The target was UPF0235 protein GQ61_02030 from Candidatus Nucleicultrix amoebiphila, or possibly one domain of it, and the binder was a nanobody. All structures and binding effects described here were computed, not measured.

Target sequence: MKTTKGYKLFIRLTPRSSKDKMGEIIMDREQSYIKIYVRALPEDNKANQALISFLSKTLKVPKSNIDIITGHTSRFKVLEIQGEIKNNLALFNR

Starting nanobody sequence: QVQLVESGGGLVQAGGSLRLSCAASGFTSSINRMAWYRQAPGKEREWVAAIDNAGSETRYADSVKGRFTISRDNAKNTVYLQMNSLKPEDTAVYYCNVKTEITAGLYASYWGQGTQVTVSA

Co-folded model of the target and the binder:
Amino acid sequence: MKTTKGYKLFIRLTPRSSKDKMGEIIMDREQSYIKIYVRALPEDNKANQALISFLSKTLKVPKSNIDIITGHTSRFKVLEIQGEIKNNLALFNR
Amino acid sequence: QVQLVESGGGLVQAGGSLRLSCAASGFTSSINRMAWYRQAPGKEREWVAAIDNAGSETRYADSVKGRFTISRDNAKNTVYLQMNSLKPEDTAVYYCNVKTEITAGLYASYWGQGTQVTVSA
């Protein structure tokens, strides 16, 4: 029997930022979110595409392995990432 | 190495019962959440039930409330799904899912291979 591994990521997206970057961890309603900033405008499609591109580049994971599963129109998003994250996970520590 | 082993699936007549088990092994950190999902032919995988690490908070999809009960045995790292009053529409492959916290906001998510449940009219 083969067990498969993925990742679930809770983020709070801030569009219209001066650069794309990973920010601090915040708490909202007893759930931790990682803040992520993107330059893209807040229109959901543009900001969501920029988020996926940023995570793909930062974590060295194909864009096709990154799915927004909740919060398409919200700053508070849950993503699934398939496969193994090859970049250093310490990028999430501040 | 992490392993999730589902068991307890099978063929049952409508109105019958089955109990699914998922034994989790090889985890070096505490399991945050254990859940059951299912995927019927031609449909997307859907969430069925979940139980948190404390074991006291359970949640169910509306379609199974009152018929299914999730429970866990922390000593065995095993989650159970008691399925009563089964209907043909409950026919699906049932998948065990386990999450462990890597850091705040990021979780590793593990999936078993699934166990078939078939409910005949």
């Amino acid at each position: 029997m083969k067990t498969t591994k993925g990742y679930k990521l809770f983020i709070r997206l801030t569009p219209r930022s001066s650069k794309d970057k990973m920010g601090e961890i915040i708490m909202d309603r007893e759930q931790s979110y990682i803040k992520i900033y993107v330059r893209a405008l807040p229109e959901d499609n543009k900001a969501n595409q920029a988020l996926i591109s940023f995570l793909s580049k930062t974590l060295k994971v194909p864009k096709s392995n990154i799915d927004i599963i909740t919060g398409h129109t919200s700053r508070f998003k849950v993503l699934e990432i398939q496969g193994e994250i090859k970049n250093n996970l310490a990028l999430f520590n501040r | 190495q992490v392993q999730l082993v589902e068991s307890g699936g099978g063929l049952v007549q409508a109105g019958g019962s089955l109990r699914l088990s998922c034994a989790a092994s090889g985890f070096t950190s505490s399991i945050n959440r254990m859940a059951w999902y299912r995927q019927a032919p031609g449909k997307e995988r859907e969430w069925v039930a979940a139980i948190d690490n404390a074991g006291s908070e359970t949640r169910y999809a509306d379609s199974v409330k009152g018929r299914f009960t999730i429970s866990r045995d922390n000593a065995k790292n095993t989650v159970y799904l008691q399925m009563n009053s089964l209907k043909p529409e409950d026919t699906a492959v049932y998948y065990c899912n386990v999450k462990t916290e890597i850091t705040a906001g990021l979780y590793a998510s593990y999936w078993g291979q699934g166990t078939q449940v078939t409910v005949s009219a």

Residues are numbered sequentially along each chain, without an antibody numbering scheme. The starting design lay alongside a target strand, with binder G105, Y107 and S109 in CDR3 and framework W111 forming backbone hydrogen bonds to target F10, K8, G6 and T4, respectively. Binder I102, T103, A104 and L106 rested on a hydrophobic patch comprising target Y7, L9, I25, L89 and F92. Binder L4, Y110 and Q113 met the target's N-terminus.

Each mutant was made from, and compared with, the best design up to that point, called the working design. Mutations were carried forward only where stated.

## Mutant 1

Changing L to G at position 106 pushed predicted binding sharply downward. This CDR3 leucine had packed against target Y7, L9 and F92, and without it no reliable complex was obtained. Glycine probably left the hydrophobic patch uncovered and may also have loosened the loop.

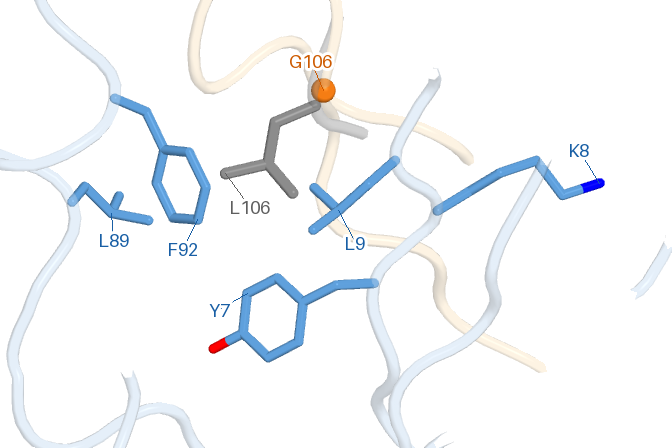
L to G at position 106 near target Y7, L9 and F92, with the old side chain gray, the new residue orange and target residues blue. Dashes in these pictures mark polar contacts in a single prediction; the description keeps to bonds found in a majority of the models.

## Mutant 2

Against the target, A to T at position 104 made for a much worse predicted binder. The alanine had touched target I25, whereas the mutant could not be placed with confidence. A branched, partly polar side chain may have fitted this spot poorly.

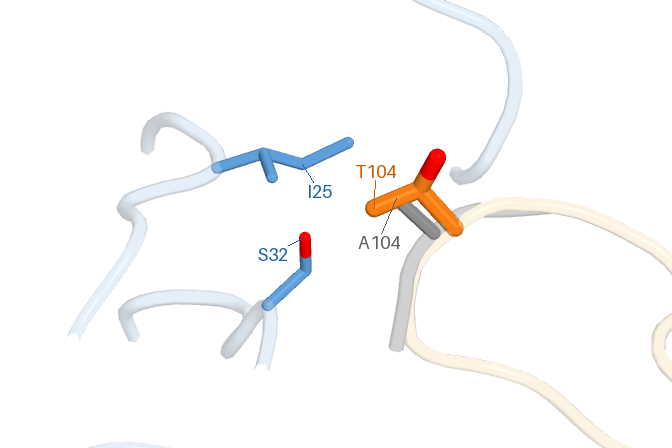
A to T at position 104, with target I25 and S32.

## Mutant 3

As for G to A at position 105, the binder ended up binding better in the prediction. The backbone hydrogen bond to target F10 remained and the alanine added packing on target Y33, although binder A104 lost touch with target I25. The methyl group plausibly filled a small space and steadied the backbone. The mutation entered the working design.

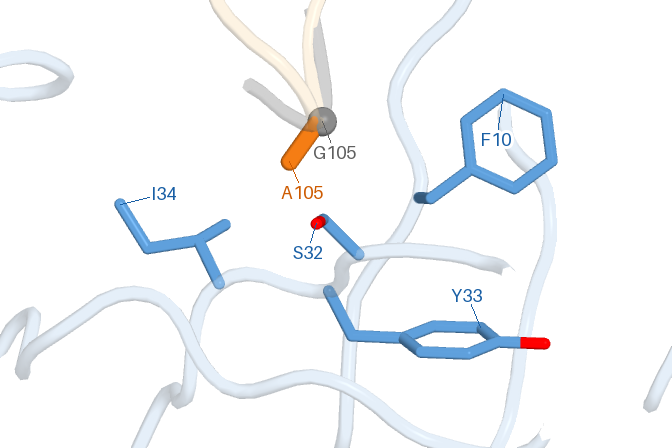
G to A at position 105, with target F10, S32, Y33 and I34.

## Mutant 4

Following K to E at position 99, T to R at position 103 and A to D at position 108, the binder was expected to hold the target more tightly. Binder K99 had sat near the like charge of target K8, and E99 formed a salt bridge there instead. Binder D108 traded the alanine's contact with target Y7 for a salt bridge to target K5. Binder R103 retained packing on target F92 and N93 and added hydrogen bonds to N93 and the L89 backbone.

Elsewhere, binder R33 in CDR1 gained a hydrogen bond to target Q31. Better charge matching was a likely contributor, but the individual effects were not separated. All three mutations were carried forward.

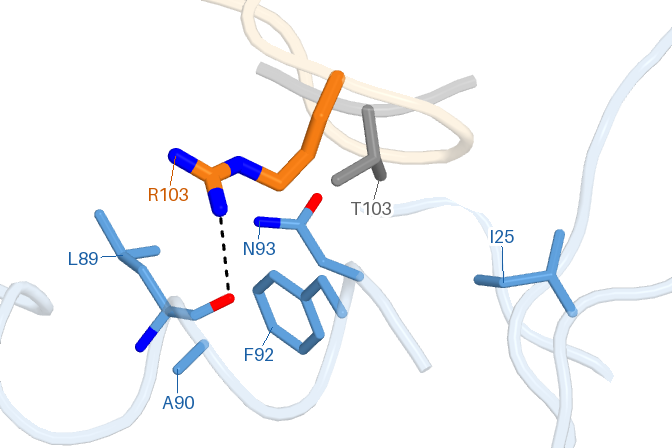
T to R at position 103, with target L89, F92 and N93.

## Mutant 5

Introduced into the binder, S to F at position 109 gave a severely compromised predicted affinity. The serine had hydrogen-bonded to target E80. Phenylalanine kept the backbone bond to target G6 but could only pack against E80, suggesting that a bulky nonpolar ring did not suit this polar site.

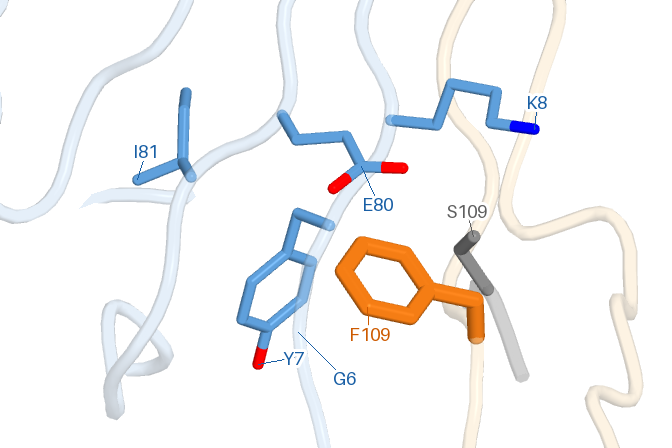
S to F at position 109, with target G6, Y7, K8 and E80.

## Mutant 6

Together, N to Y at position 97, Y to S at position 107 and S to R at position 109 drove predicted binding steeply down. Binder Y97 lost the asparagine's hydrogen bond to target K8, and S107 gave up the tyrosine's contacts with target F10 and Q31. Binder R109 formed a salt bridge with target E80, which apparently could not rescue the combination.

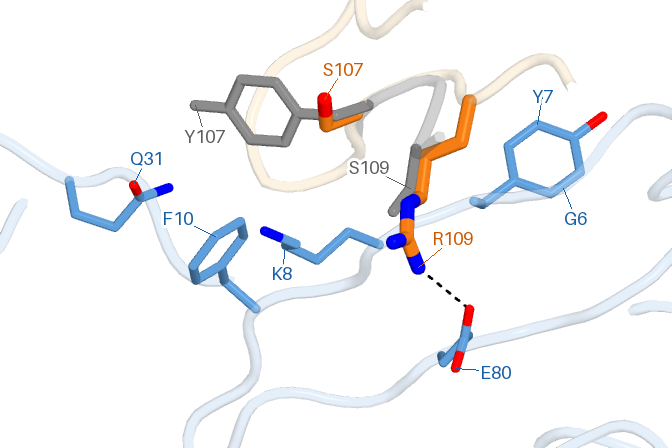
S to R at position 109 and Y to S at position 107, with target F10, Q31 and E80.

## Mutant 7

Against the target, Y to W at position 107 made for a better predicted binder. Tryptophan preserved the backbone bond to target K8 and the packing on target F10, while giving up the hydrogen bond to target Q31. Binder A105 gained contact with target I34, and binder S109 a hydrogen bond to target K8. The larger ring may have covered F10 more effectively. The mutation joined the working design.

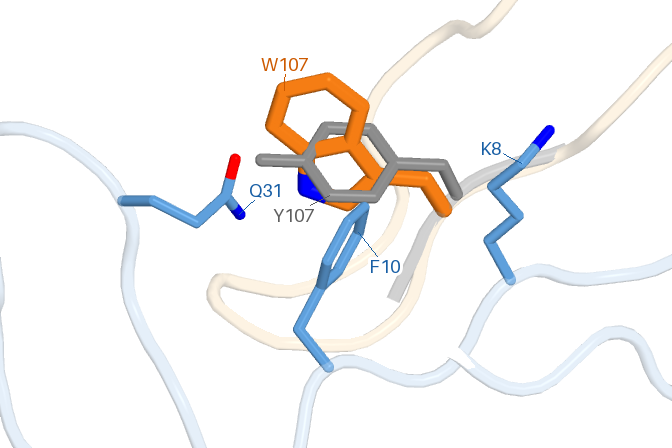
Y to W at position 107, with target K8, F10 and Q31.

## Mutant 8

With R to Y at position 103, L to V at position 106 and S to D at position 109, the modelled binder ended up binding far worse. Binder Y103 lost the arginine's hydrogen bond to target N93, and V106 touched target L89 instead of I85. Binder D109 made a salt bridge with target K8 but also approached the like charge of target E80. Any of these changes could have contributed.

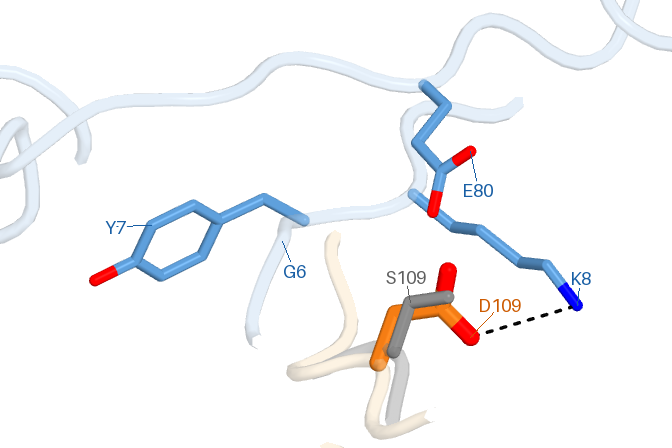
S to D at position 109, with target K8 and E80.

## Mutant 9

Following L to R at position 106, the binder was predicted to grip the target much less tightly. Leucine had packed on target L9, I85 and F92. Arginine still reached L9 and F92, along with target Y7 and L89, but its charge had no partner in these nonpolar surroundings, which was probably costly.

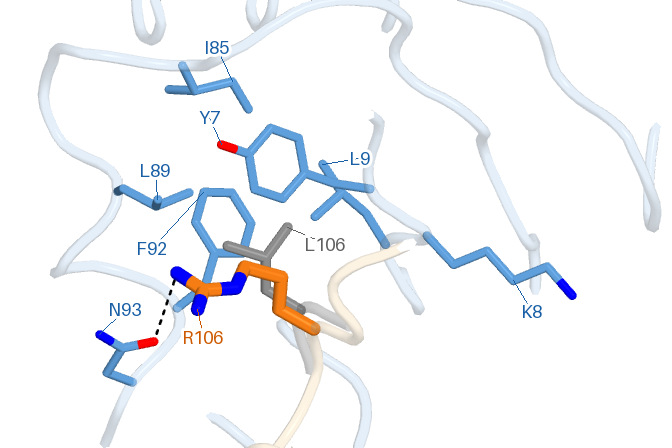
L to R at position 106, with target Y7, L9, I85, L89 and F92.

## Mutant 10

Introduced together, I to Y at position 102, A to Y at position 104 and W to K at position 107 gave a greatly reduced computed affinity. Binder Y102 left the isoleucine's place on target Y7 and only grazed target E30 to S32. Binder Y104 extended its contacts beyond target I25 to F92, N93 and R94, while K107 met target F10 without an aromatic ring. The loop may have fitted less well despite its new contacts.

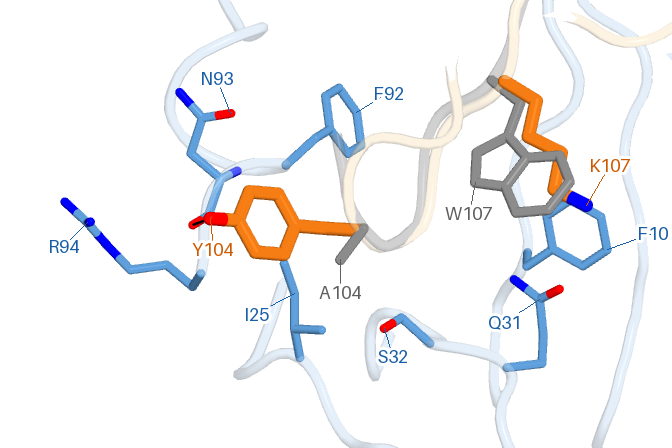
A to Y at position 104 and W to K at position 107, with target F10, I25 and F92.

## Mutant 11

In combination, R to L at position 33, A to L at position 104 and Y to R at position 110 pushed predicted binding far lower. The original residues had contacted target Q31, I25, and T3 and K5, respectively. No dependable binding mode emerged, so the cause remained unresolved, although enlarging position 104 had already been unfavorable on its own.

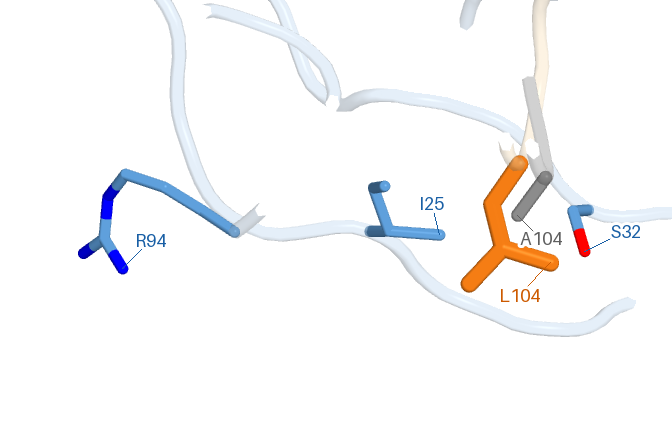
A to L at position 104, with target I25, S32 and R94.

## Mutant 12

Against the target, N to H at position 97 made for a far weaker binder in the calculation. The asparagine's hydrogen bond to target K8 disappeared, and histidine, like tyrosine earlier, found no lasting contact. The small amide was presumably better shaped than a ring to meet this lysine.

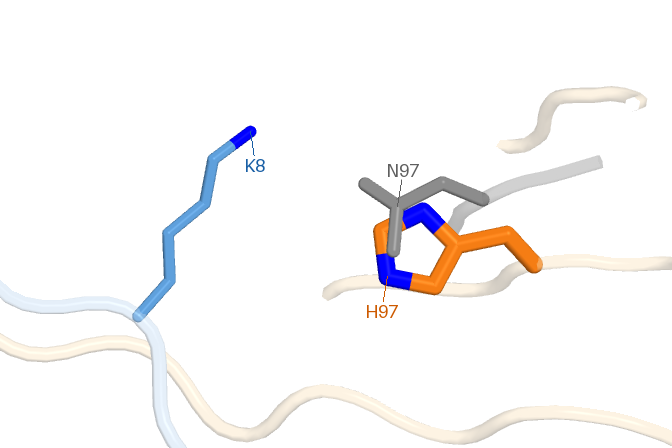
N to H at position 97, with target K8.

## Mutant 13

As for R to I at position 33, A to V at position 105 and D to E at position 108, predicted binding ended up much worse. Binder I33 lost the arginine's hydrogen bond to target Q31, while E108 kept the salt bridge to target K5. Binder V105 added contacts with target I25, S32 and F92. These may have reflected crowding, but the valine was not tested alone.

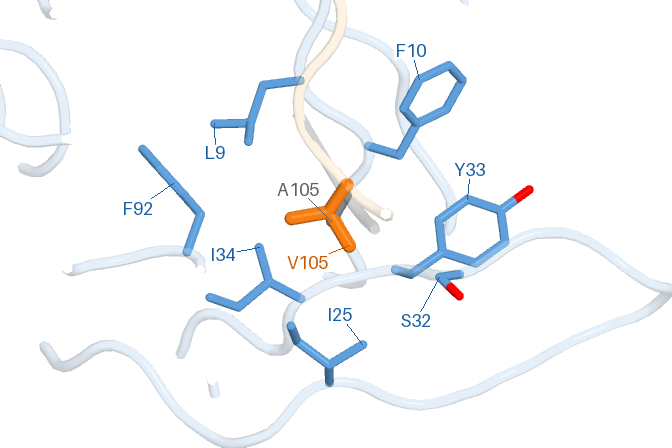
A to V at position 105, with target F10, I25, Y33, I34 and F92.

## Mutant 14

Following R to K at position 33, S to N at position 109 and Y to D at position 110, the binder was expected to attach far less tightly. Binder K33 only brushed target Q31, and N109 hydrogen-bonded to target E80 but no longer to K8. Binder D110 exchanged packing on target T3 and K5 for a salt bridge to K5, and binder L4 lost hold of target T3. Poorer packing at this end may have outweighed the new charge pair.

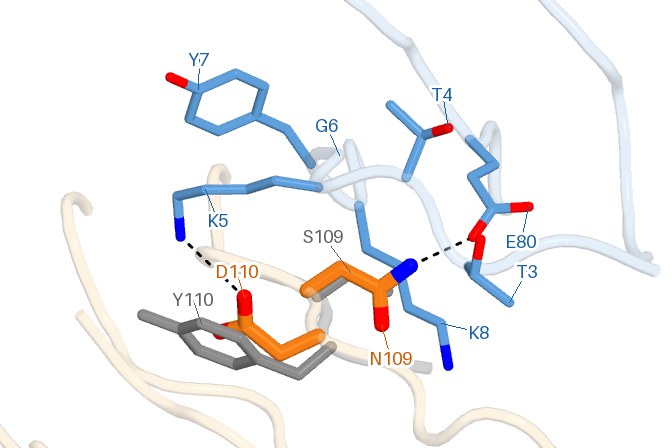
S to N at position 109 and Y to D at position 110, with target T3, K5, K8 and E80.

## Mutant 15

Introduced into the binder, R to Y at position 33, L to F at position 106 and Y to N at position 110 left predicted affinity badly compromised. The mutations altered residues that had met target Q31, the hydrophobic patch and the N-terminal segment. The mutant's placement was too uncertain to show which mattered most.

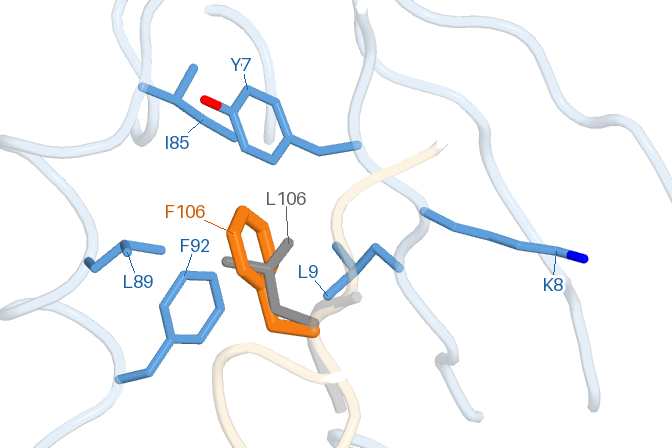
L to F at position 106, with target L9, I85 and F92.

## Mutant 16

Changing D to G at position 108 sent predicted binding sharply down. The salt bridge and packing with target K5 were lost, leaving only a marginal contact with target G6. This supported a role for the aspartate, although glycine's flexibility could also have weakened the strand pairing.

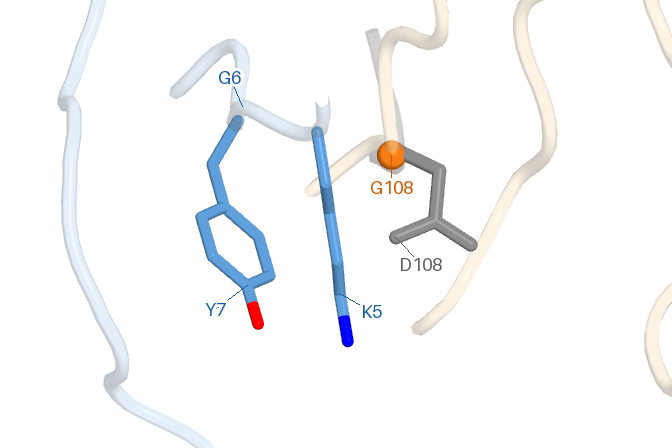
D to G at position 108, with target K5, G6 and Y7.

## Mutant 17

Against the target, Y to G at position 110 made for a much poorer predicted binder. The ring that had lain on target T3 and K5 was removed, and no convincing complex was found. Its broad surface probably helped secure this end of the paired strands.

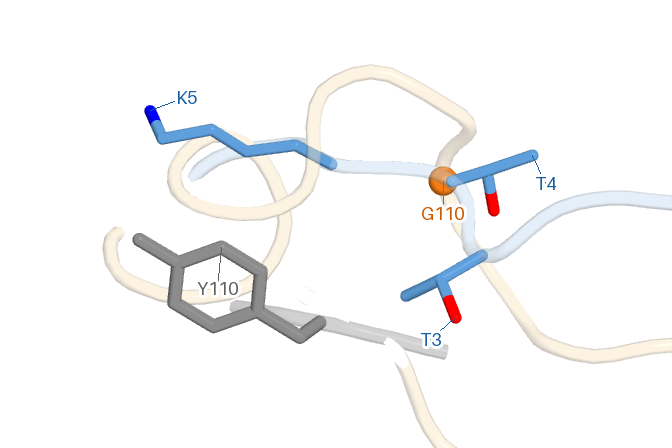
Y to G at position 110, laid onto the earlier design's pose, with target T3, T4 and K5.

## Mutant 18

As for S to H at position 109, the binder ended up binding far worse in the model. Histidine retained hydrogen bonds to target E80 and the G6 backbone but lost the serine's bond to target K8. Bonding to E80 was thus apparently insufficient, and small size seemed to matter, since every replacement tried here was larger than serine.

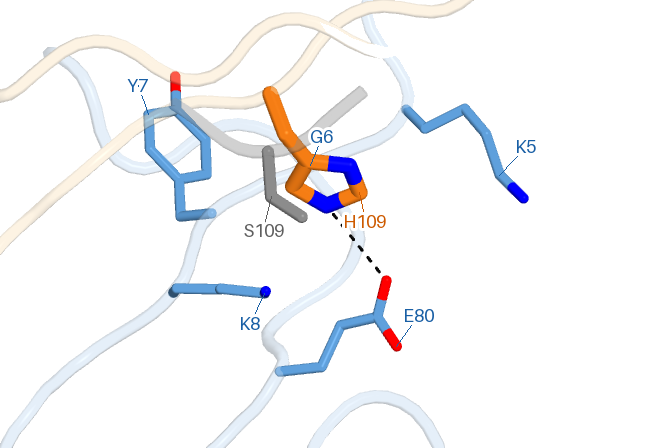
S to H at position 109, with target G6, K8 and E80.

## Mutant 19

Following E to R at position 99, L to Y at position 106 and S to D at position 109, much looser binding was predicted. No trustworthy pose was available to explain the result. Repulsion between binder R99 and target K8, repulsion between binder D109 and target E80, and a poor fit of binder Y106 in the hydrophobic patch were all possible.

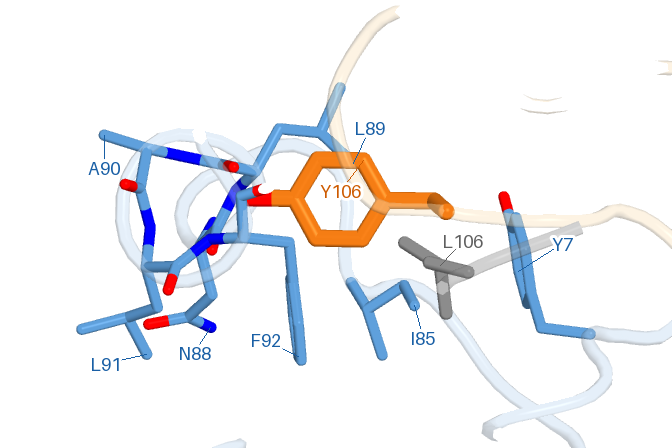
L to Y at position 106, laid onto the earlier design's pose, with target I85, L89 and F92.

## Final design and target preferences

Mutant 7 was the best design overall, with a confidently modelled interface and far better predicted binding than the start. It carried K to E at position 99, T to R at 103, G to A at 105, Y to W at 107 and A to D at 108.

Final sequence: QVQLVESGGGLVQAGGSLRLSCAASGFTSSINRMAWYRQAPGKEREWVAAIDNAGSETRYADSVKGRFTISRDNAKNTVYLQMNSLKPEDTAVYYCNVETEIRAALWDSYWGQGTQVTVSA

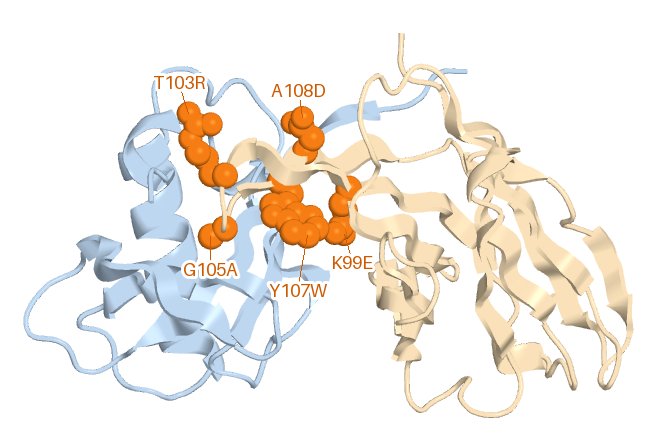
The final complex, with the target pale blue, the binder pale orange and side chains that differ from the start as orange spheres.

The predictions favored a binder that paired its backbone with the target strand from T4 to F10, through positions 105, 107, 109 and 111. For the nonpolar surfaces, they favored leucine at binder position 106 against target L9, I85 and F92, alanines at 104 and 105, tryptophan at 107 over target F10, and tyrosine at 110 over target T3 and K5.

For the polar surfaces, they favored acidic residues at binder positions 99 and 108 facing target K8 and K5, asparagine at 97 toward target K8, and a small serine at 109 between target K8 and E80. Binder E99, R103 and R33 were supported less directly, having been varied only in combinations.

The predictions argued against glycine at binder positions 106, 108 and 110, a positive charge at 106, rings at 97, and larger side chains at 104 or 109. Added contacts or salt bridges did not by themselves ensure better predicted binding.